Side-chain preferences of a minibinder against ribosomal protein uS15

The target is small ribosomal subunit protein uS15: MSATSKKQVIDKFKTHEGDTGSPEVQVALISQRITNVADHLKSHAHDNHSRRGLLSMINKRRRLLHYLMRKAPDRYKDIIGKLGMSK

The starting design is a minibinder of 79 residues: SKIEEIWEELIELALLANKAIMGEYMDDETRKYINRRIEEIEKKVKENAEEVSKEAYGLYLAVKEDIKLYVRARKIRAQ

Structure prediction before any mutation:
């Protein structure tokens, strides 16, 4: 696993200095894992364990975002803006 | 089989949606492509409802929600 990729994702989504565990960072990290598993499945199409893992990660990300929407609407708007950011 | 085709299509769409959510630009043609593919997968899922596993149906729903998430993110940014 590339430590540089993880650091770049954390820096983009952190909510304060030292943030490694907030829902925002967790969403970003799980989205990176989703990319890795989906790429793996293009080469290993019949890997049923990875298929189930992909579904599980996408569902977990949705639950984290739904939690933010219900408990912290302003943070939800912030993460939605950050998720749509592109260069 | 038709079910394996559905799996392959869903995995491709999940990857595209995830890249867009992570901030990669998605042009209008790619968005139109994704929307067309989601509509066609919906038809395949309905036509094959008794053969589609819970996992495949769950991924179909999850990909639809990811695309809605991307649309919301773009809408918020445009504001």
């Amino acid at each position: 696993m590339s430590a540089t990729s993880k650091k770049q994702v954390i820096d983009k989504f952190k909510t304060h200095e030292g943030d490694t565990g907030s829902p925002e960072v967790q969403v970003a990290l799980i989205s990176q894992r989703i990319t890795n598993v989906a790429d793996h499945l293009k080469s290993h199409a019949h890997d049923n364990h990875s298929r189930r893992g992909l579904l599980s990660m996408i569902n977990k990300r949705r639950r984290l975002l739904h939690y933010l929407m219900r408990k912290a609407p302003d943070r939800y708007k912030d993460i939605i803006g950050k998720l749509g950011m592109s260069k | 089989s038709k079910i394996e085709e559905i799996w392959e299509e869903l995995i491709e769409l999940a990857l595209l949606a995830n890249k867009a959510i992570m901030g990669e630009y998605m042009d209008d043609e790619t968005r139109k492509y994704i929307n067309r593919r989601i509509e066609e997968i919906e038809k395949k899922v309905k036509e094959n409802a008794e053969e589609v596993s819970k996992e495949a149906y769950g991924l179909y729903l999850a990909v639809k929600e990811d695309i809605k998430l991307y649309v919301r993110a773009r809408k918020i940014r445009a504001q």

The site is largely helical and mixes nonpolar patches with arginines. On binder helix 1, E4 and W7 meet target R51, I11 and L15 lie around target A38, and N18 sits near target S31, I34, T35 and R61. Binder helix 3 runs from target R52 past I58, R61 and R62 to Y76 and I80. All structures and binding effects here are model predictions, so experiments might show otherwise. Each candidate carries edits to the binder and is compared with the baseline, the best design so far, which is initially the starting design.

The first candidate combines W7H and G23H, and it ranks far worse. In the baseline, binder W7 rests against target R51, and the backbone of binder G23, in a loop, hydrogen-bonds to that of target L83. The candidate cannot be placed reliably on the target. A smaller ring at position 7 or a less flexible loop could be responsible.

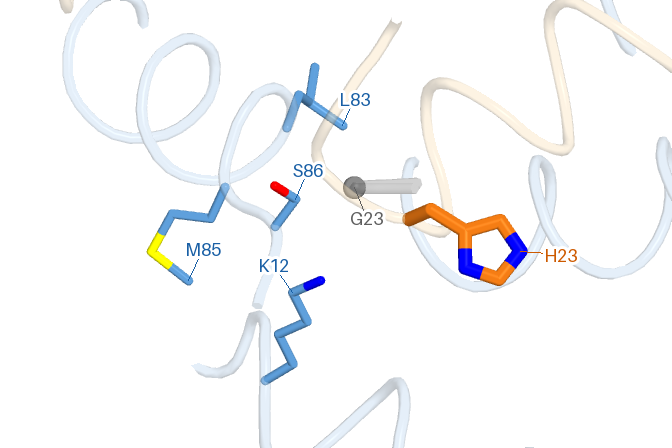
G23H, overlaid on the baseline pose near target K12, L83, M85 and S86, with the old side chain in gray, the new in orange and target residues in blue. The close-ups each come from a single predicted structure, whose polar contacts are dashed; the text follows the consensus of the predictions, so the two can differ.

With E65D and A73G, predicted affinity is essentially unchanged, and the baseline stays. Binder D65 keeps the glutamate's packing against target R62, adding a salt bridge to it and a hydrogen bond to target H66. Binder G73 loses the alanine's contact with target I80, and helix 3 also gives up packing on target R52, I58 and L65. The gains and losses may cancel.

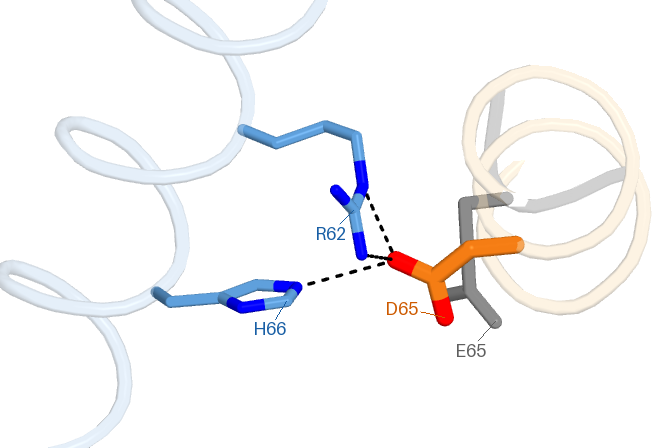
E65D beside target R62 and H66.

Pairing I21S with D66Y is predicted to destabilize the complex greatly. The edits remove the nonpolar side chain that touches target L83 and the acid that forms a salt bridge with target R61, respectively. No dependable binding arrangement emerges, and either loss could contribute.

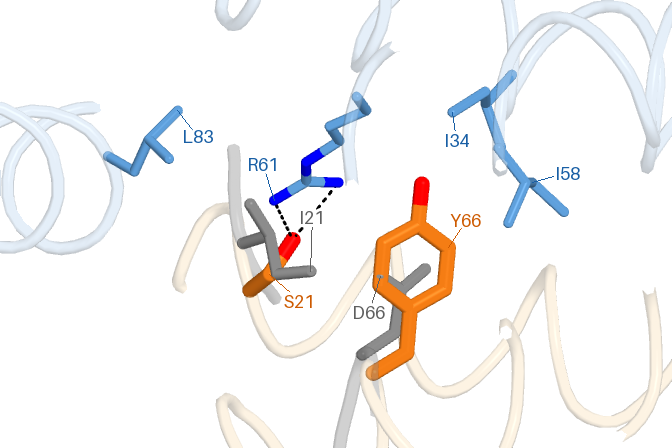
D66Y and I21S with target I34, I58, R61 and L83.

The candidate carrying I21L and R77K ranks about level with the baseline and is not kept. Binder position 21 trades packing on target L83 for a backbone hydrogen bond with target G84. Binder K77, like the arginine, bonds to the backbone of target G84 and touches target M85. These conservative edits appear tolerated together, although packing on target G84 and R52 lapses.

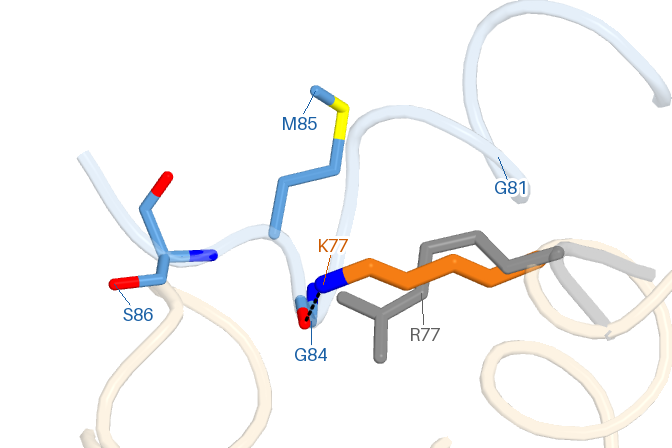
R77K near target G81, G84, M85 and S86.

W7Y together with E55Y is expected to reduce affinity. Binder Y7 still lies against target R51, and binder Y55 reaches target L55 in addition to R52, but the backbone bond between binder G23 and target L83 disappears. That loss, the smaller ring or the removal of an acid near target R52 may outweigh the added packing.

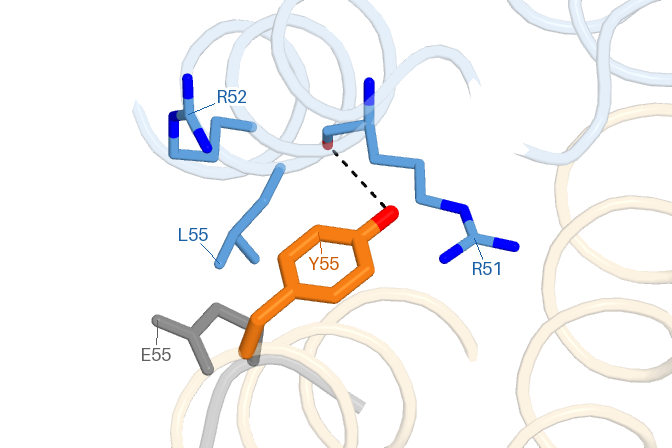
E55Y with target R51, R52 and L55.

A candidate with N18W and D66Y comes out far behind in the prediction. Binder N18 normally hydrogen-bonds to target T35, R61 and the backbone of S31, while binder D66 pairs with the same arginine. The edited binder has no trustworthy placement, plausibly because two bulky rings cannot reproduce this compact polar network.

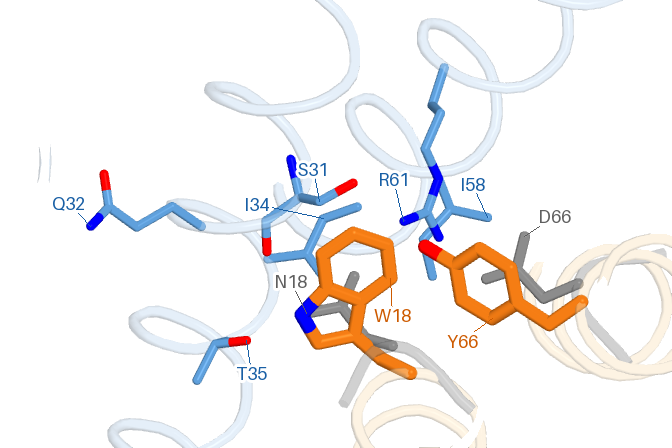
N18W and D66Y, overlaid on the baseline pose among target S31, Q32, I34, T35, I58 and R61.

With D66R alone, predicted affinity decreases sharply. A positive side chain replaces the salt-bridge partner of target R61, and again the model finds no convincing complex. Repulsion is a reasonable inference, although the poor showing of both candidates containing D66Y suggests that losing the small acid may be costly in itself.

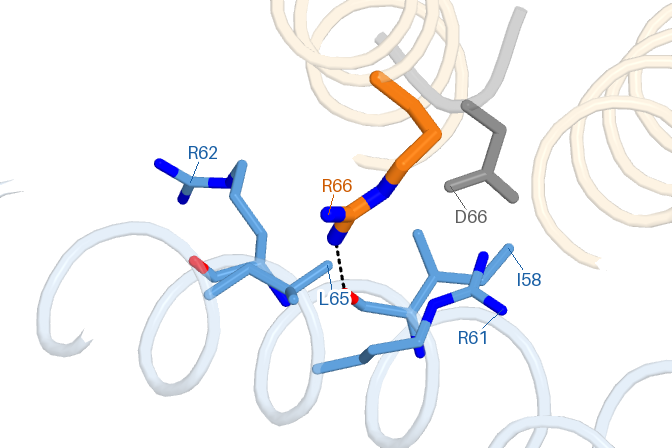
D66R near target I58, R61, R62 and L65.

The edit R72H is expected to enhance affinity. Binder H72, on helix 3, keeps the arginine's hydrogen bond to target Y76 and also packs against it, so a ring may suit this aromatic neighbor better than a long, charged chain. Nearby, binder R77 moves its hydrogen bond from the backbone of target G84 to that of I80, and binder I21 and G23 let go of target L83. R72H is carried forward in the baseline.

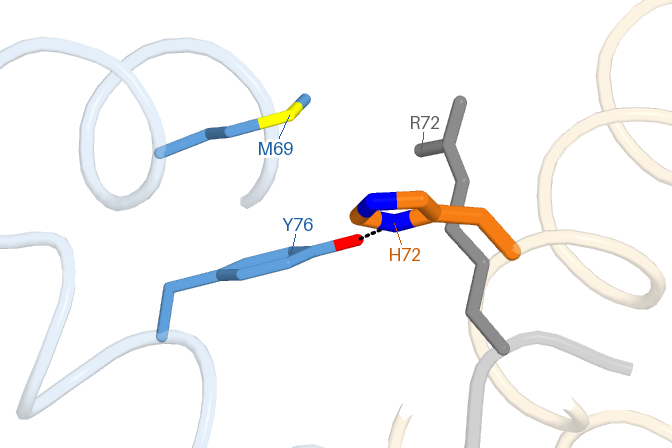
R72H beside target M69 and Y76.

Combining E55W and G58I gives a candidate that ranks far worse than this new baseline. Binder W55 retains contact with target R52 and adds L55, while binder I58 packs against that same leucine, which the glycine only grazes. The contacts do not explain the drop, though crowding is possible.

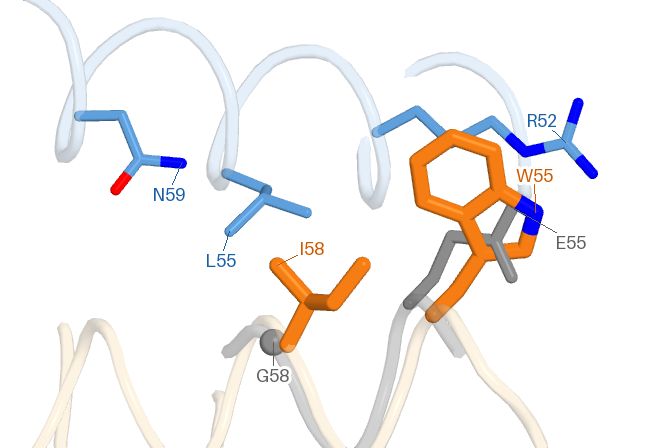
E55W and G58I with target R52, L55 and N59.

N18S is predicted to destabilize the complex substantially. Binder S18 keeps the hydrogen bond to target R61 but loses those to target S31 and T35, along with packing on I34. Helix 3 also loses interactions with target I58, Y76 and I80. Serine seems too short to span the site, and new interactions with target L83 and R52 do not compensate.

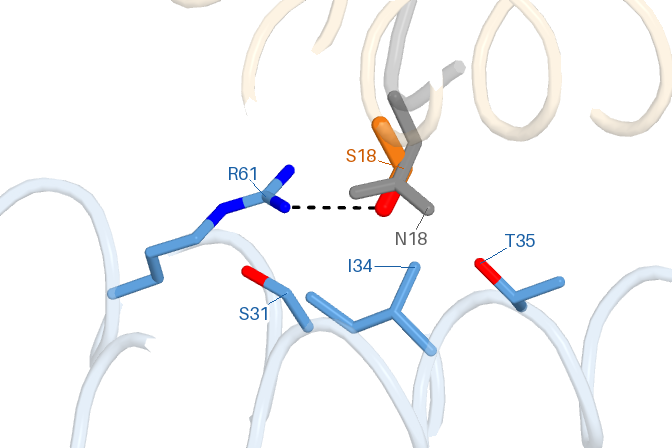
N18S among target S31, I34, T35 and R61.

For W7E with M22T, predicted affinity decreases markedly. Binder E7 stays against target R51 and forms a salt bridge with it, but binder E4 loses its own. Binder T22 only brushes target L83, whereas the methionine contacts target S31 and S86. The binder also shifts, separating its H72 from target Y76, so the new charge pair appears a poor exchange overall.

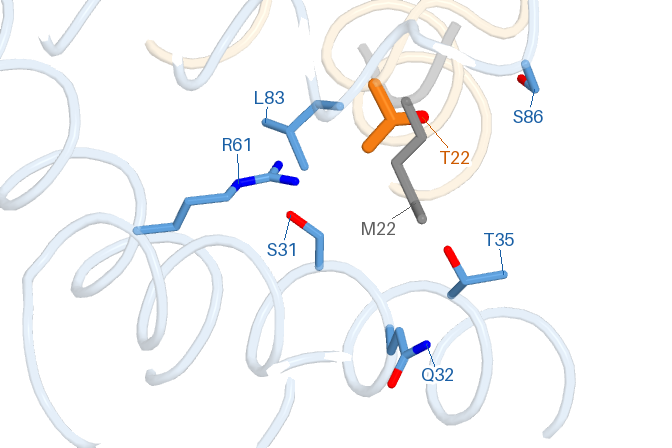
M22T with target S31, Q32, T35, R61, L83 and S86.

The L59F candidate comes out behind in the prediction. On helix 3, binder L59 touches target L55, and phenylalanine extends this to target L54. However, binder A62 loses contact with target I58, suggesting that the larger ring disturbs the close fit one turn away.

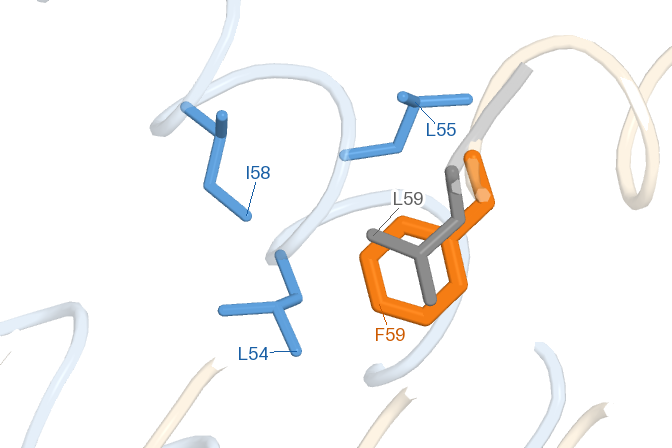
L59F beside target L54, L55 and I58.

Together, I11L and E24I are expected to reduce affinity considerably. Binder I11 touches both target A38 and L41, whereas leucine keeps only the latter. Binder E4 also parts from target H46, and binder R77 loses its bond to target I80. Loop position 24 has no persistent target contact before or after, but its share of the effect cannot be separated.

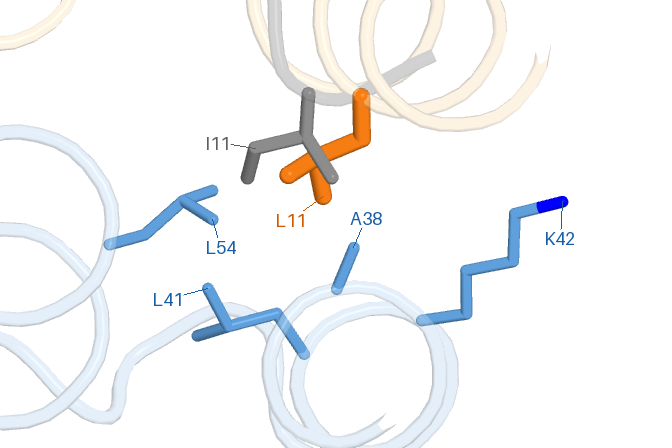
I11L near target A38, L41, K42 and L54.

The combination of E8S and N18S ranks far worse. Binder position 8 loses only a marginal contact with target A45, while binder S18 makes glancing contacts in place of the asparagine's hydrogen bonds. Packing on target L55 and the bond to target I80 also go. The result is consistent with that of N18S alone.

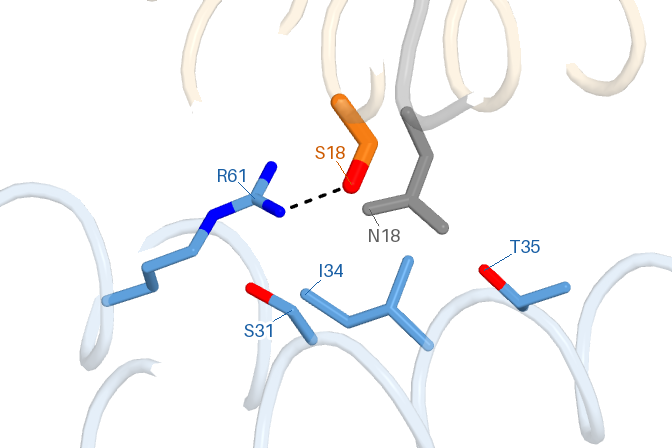
N18S with target S31, I34, T35 and R61.

E24Y with A73I is predicted to stabilize the complex. Binder Y24 lies against target K87, giving this loop position a contact that the glutamate lacks. Binder I73 meets target I80, as the alanine does, but offers more nonpolar surface. Either edit could account for the gain, and both enter the baseline.

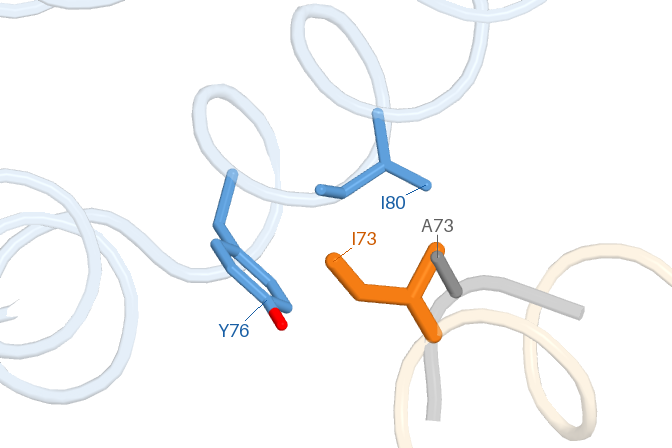
A73I beside target Y76 and I80.

When N18T is made on this baseline, predicted affinity decreases. Binder T18 packs against target I34 and R61 and still hydrogen-bonds to the arginine, but the bonds to target S31 and T35 are absent, and binder I21 loses contact with target R61. Like serine, threonine apparently cannot replace an amide that both donates and accepts bonds at a longer reach.

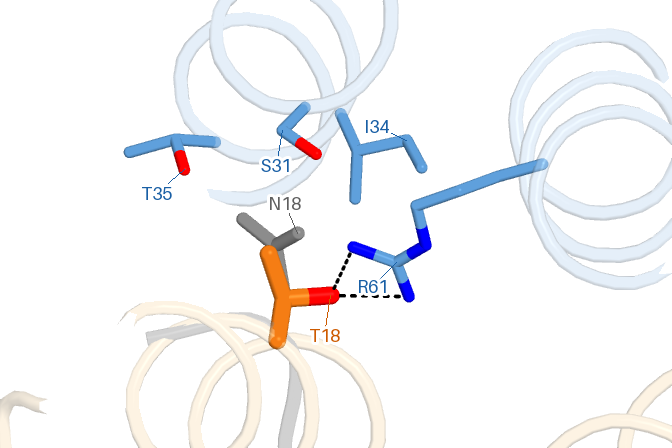
N18T among target S31, I34, T35 and R61.

Pairing N18T with I67L also comes out behind in the prediction. Binder T18 and I21 behave as they do with N18T alone, and position 67 on helix 3 has no lasting target contact with either residue. Binder I11 gains packing on target L54, which seemingly does not offset the missing hydrogen bonds.

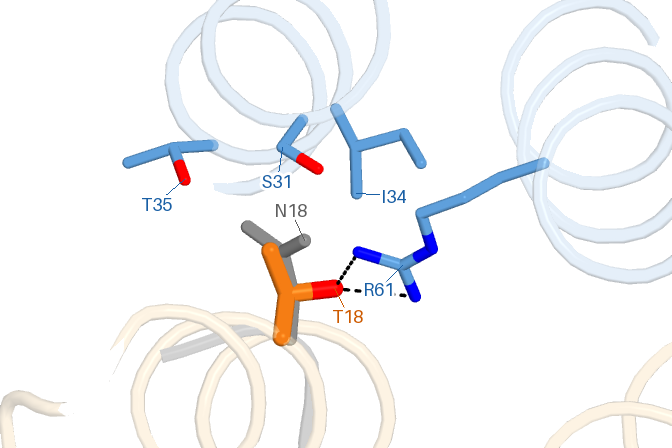
N18T near target S31, I34, T35 and R61.

The best design overall carries E24Y, R72H and A73I. It ranks far better than the starting design, and its interface is predicted with confidence.

Its sequence is: SKIEEIWEELIELALLANKAIMGYYMDDETRKYINRRIEEIEKKVKENAEEVSKEAYGLYLAVKEDIKLYVHIRKIRAQ

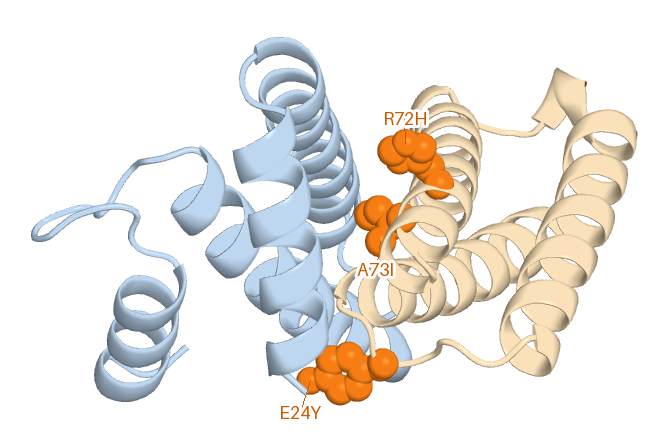
The whole final complex, with the target in pale blue, the binder in pale orange and side chains that differ from the start as orange spheres.

The predictions favor a binder that meets target R61 with compact polar side chains: asparagine at binder position 18, which also bonds to target S31 and T35, and aspartate at 66. Single edits support both choices, as well as histidine at 72 against target Y76 and leucine over phenylalanine at 59. With less certainty, since the evidence comes from paired edits, they favor binder W7 against target R51, binder I11 against target A38 and L41, binder Y24 against target K87 and binder I73 against target I80.

The changes to avoid, according to these predictions, are shortening binder N18, reversing the charge at binder D66, and probably putting large rings at either position. Added bulk at binder positions 55, 58 and 59 is also disfavored in the combinations tried: although it makes new contacts around target L55, this stretch of the site appears to prefer the existing fit.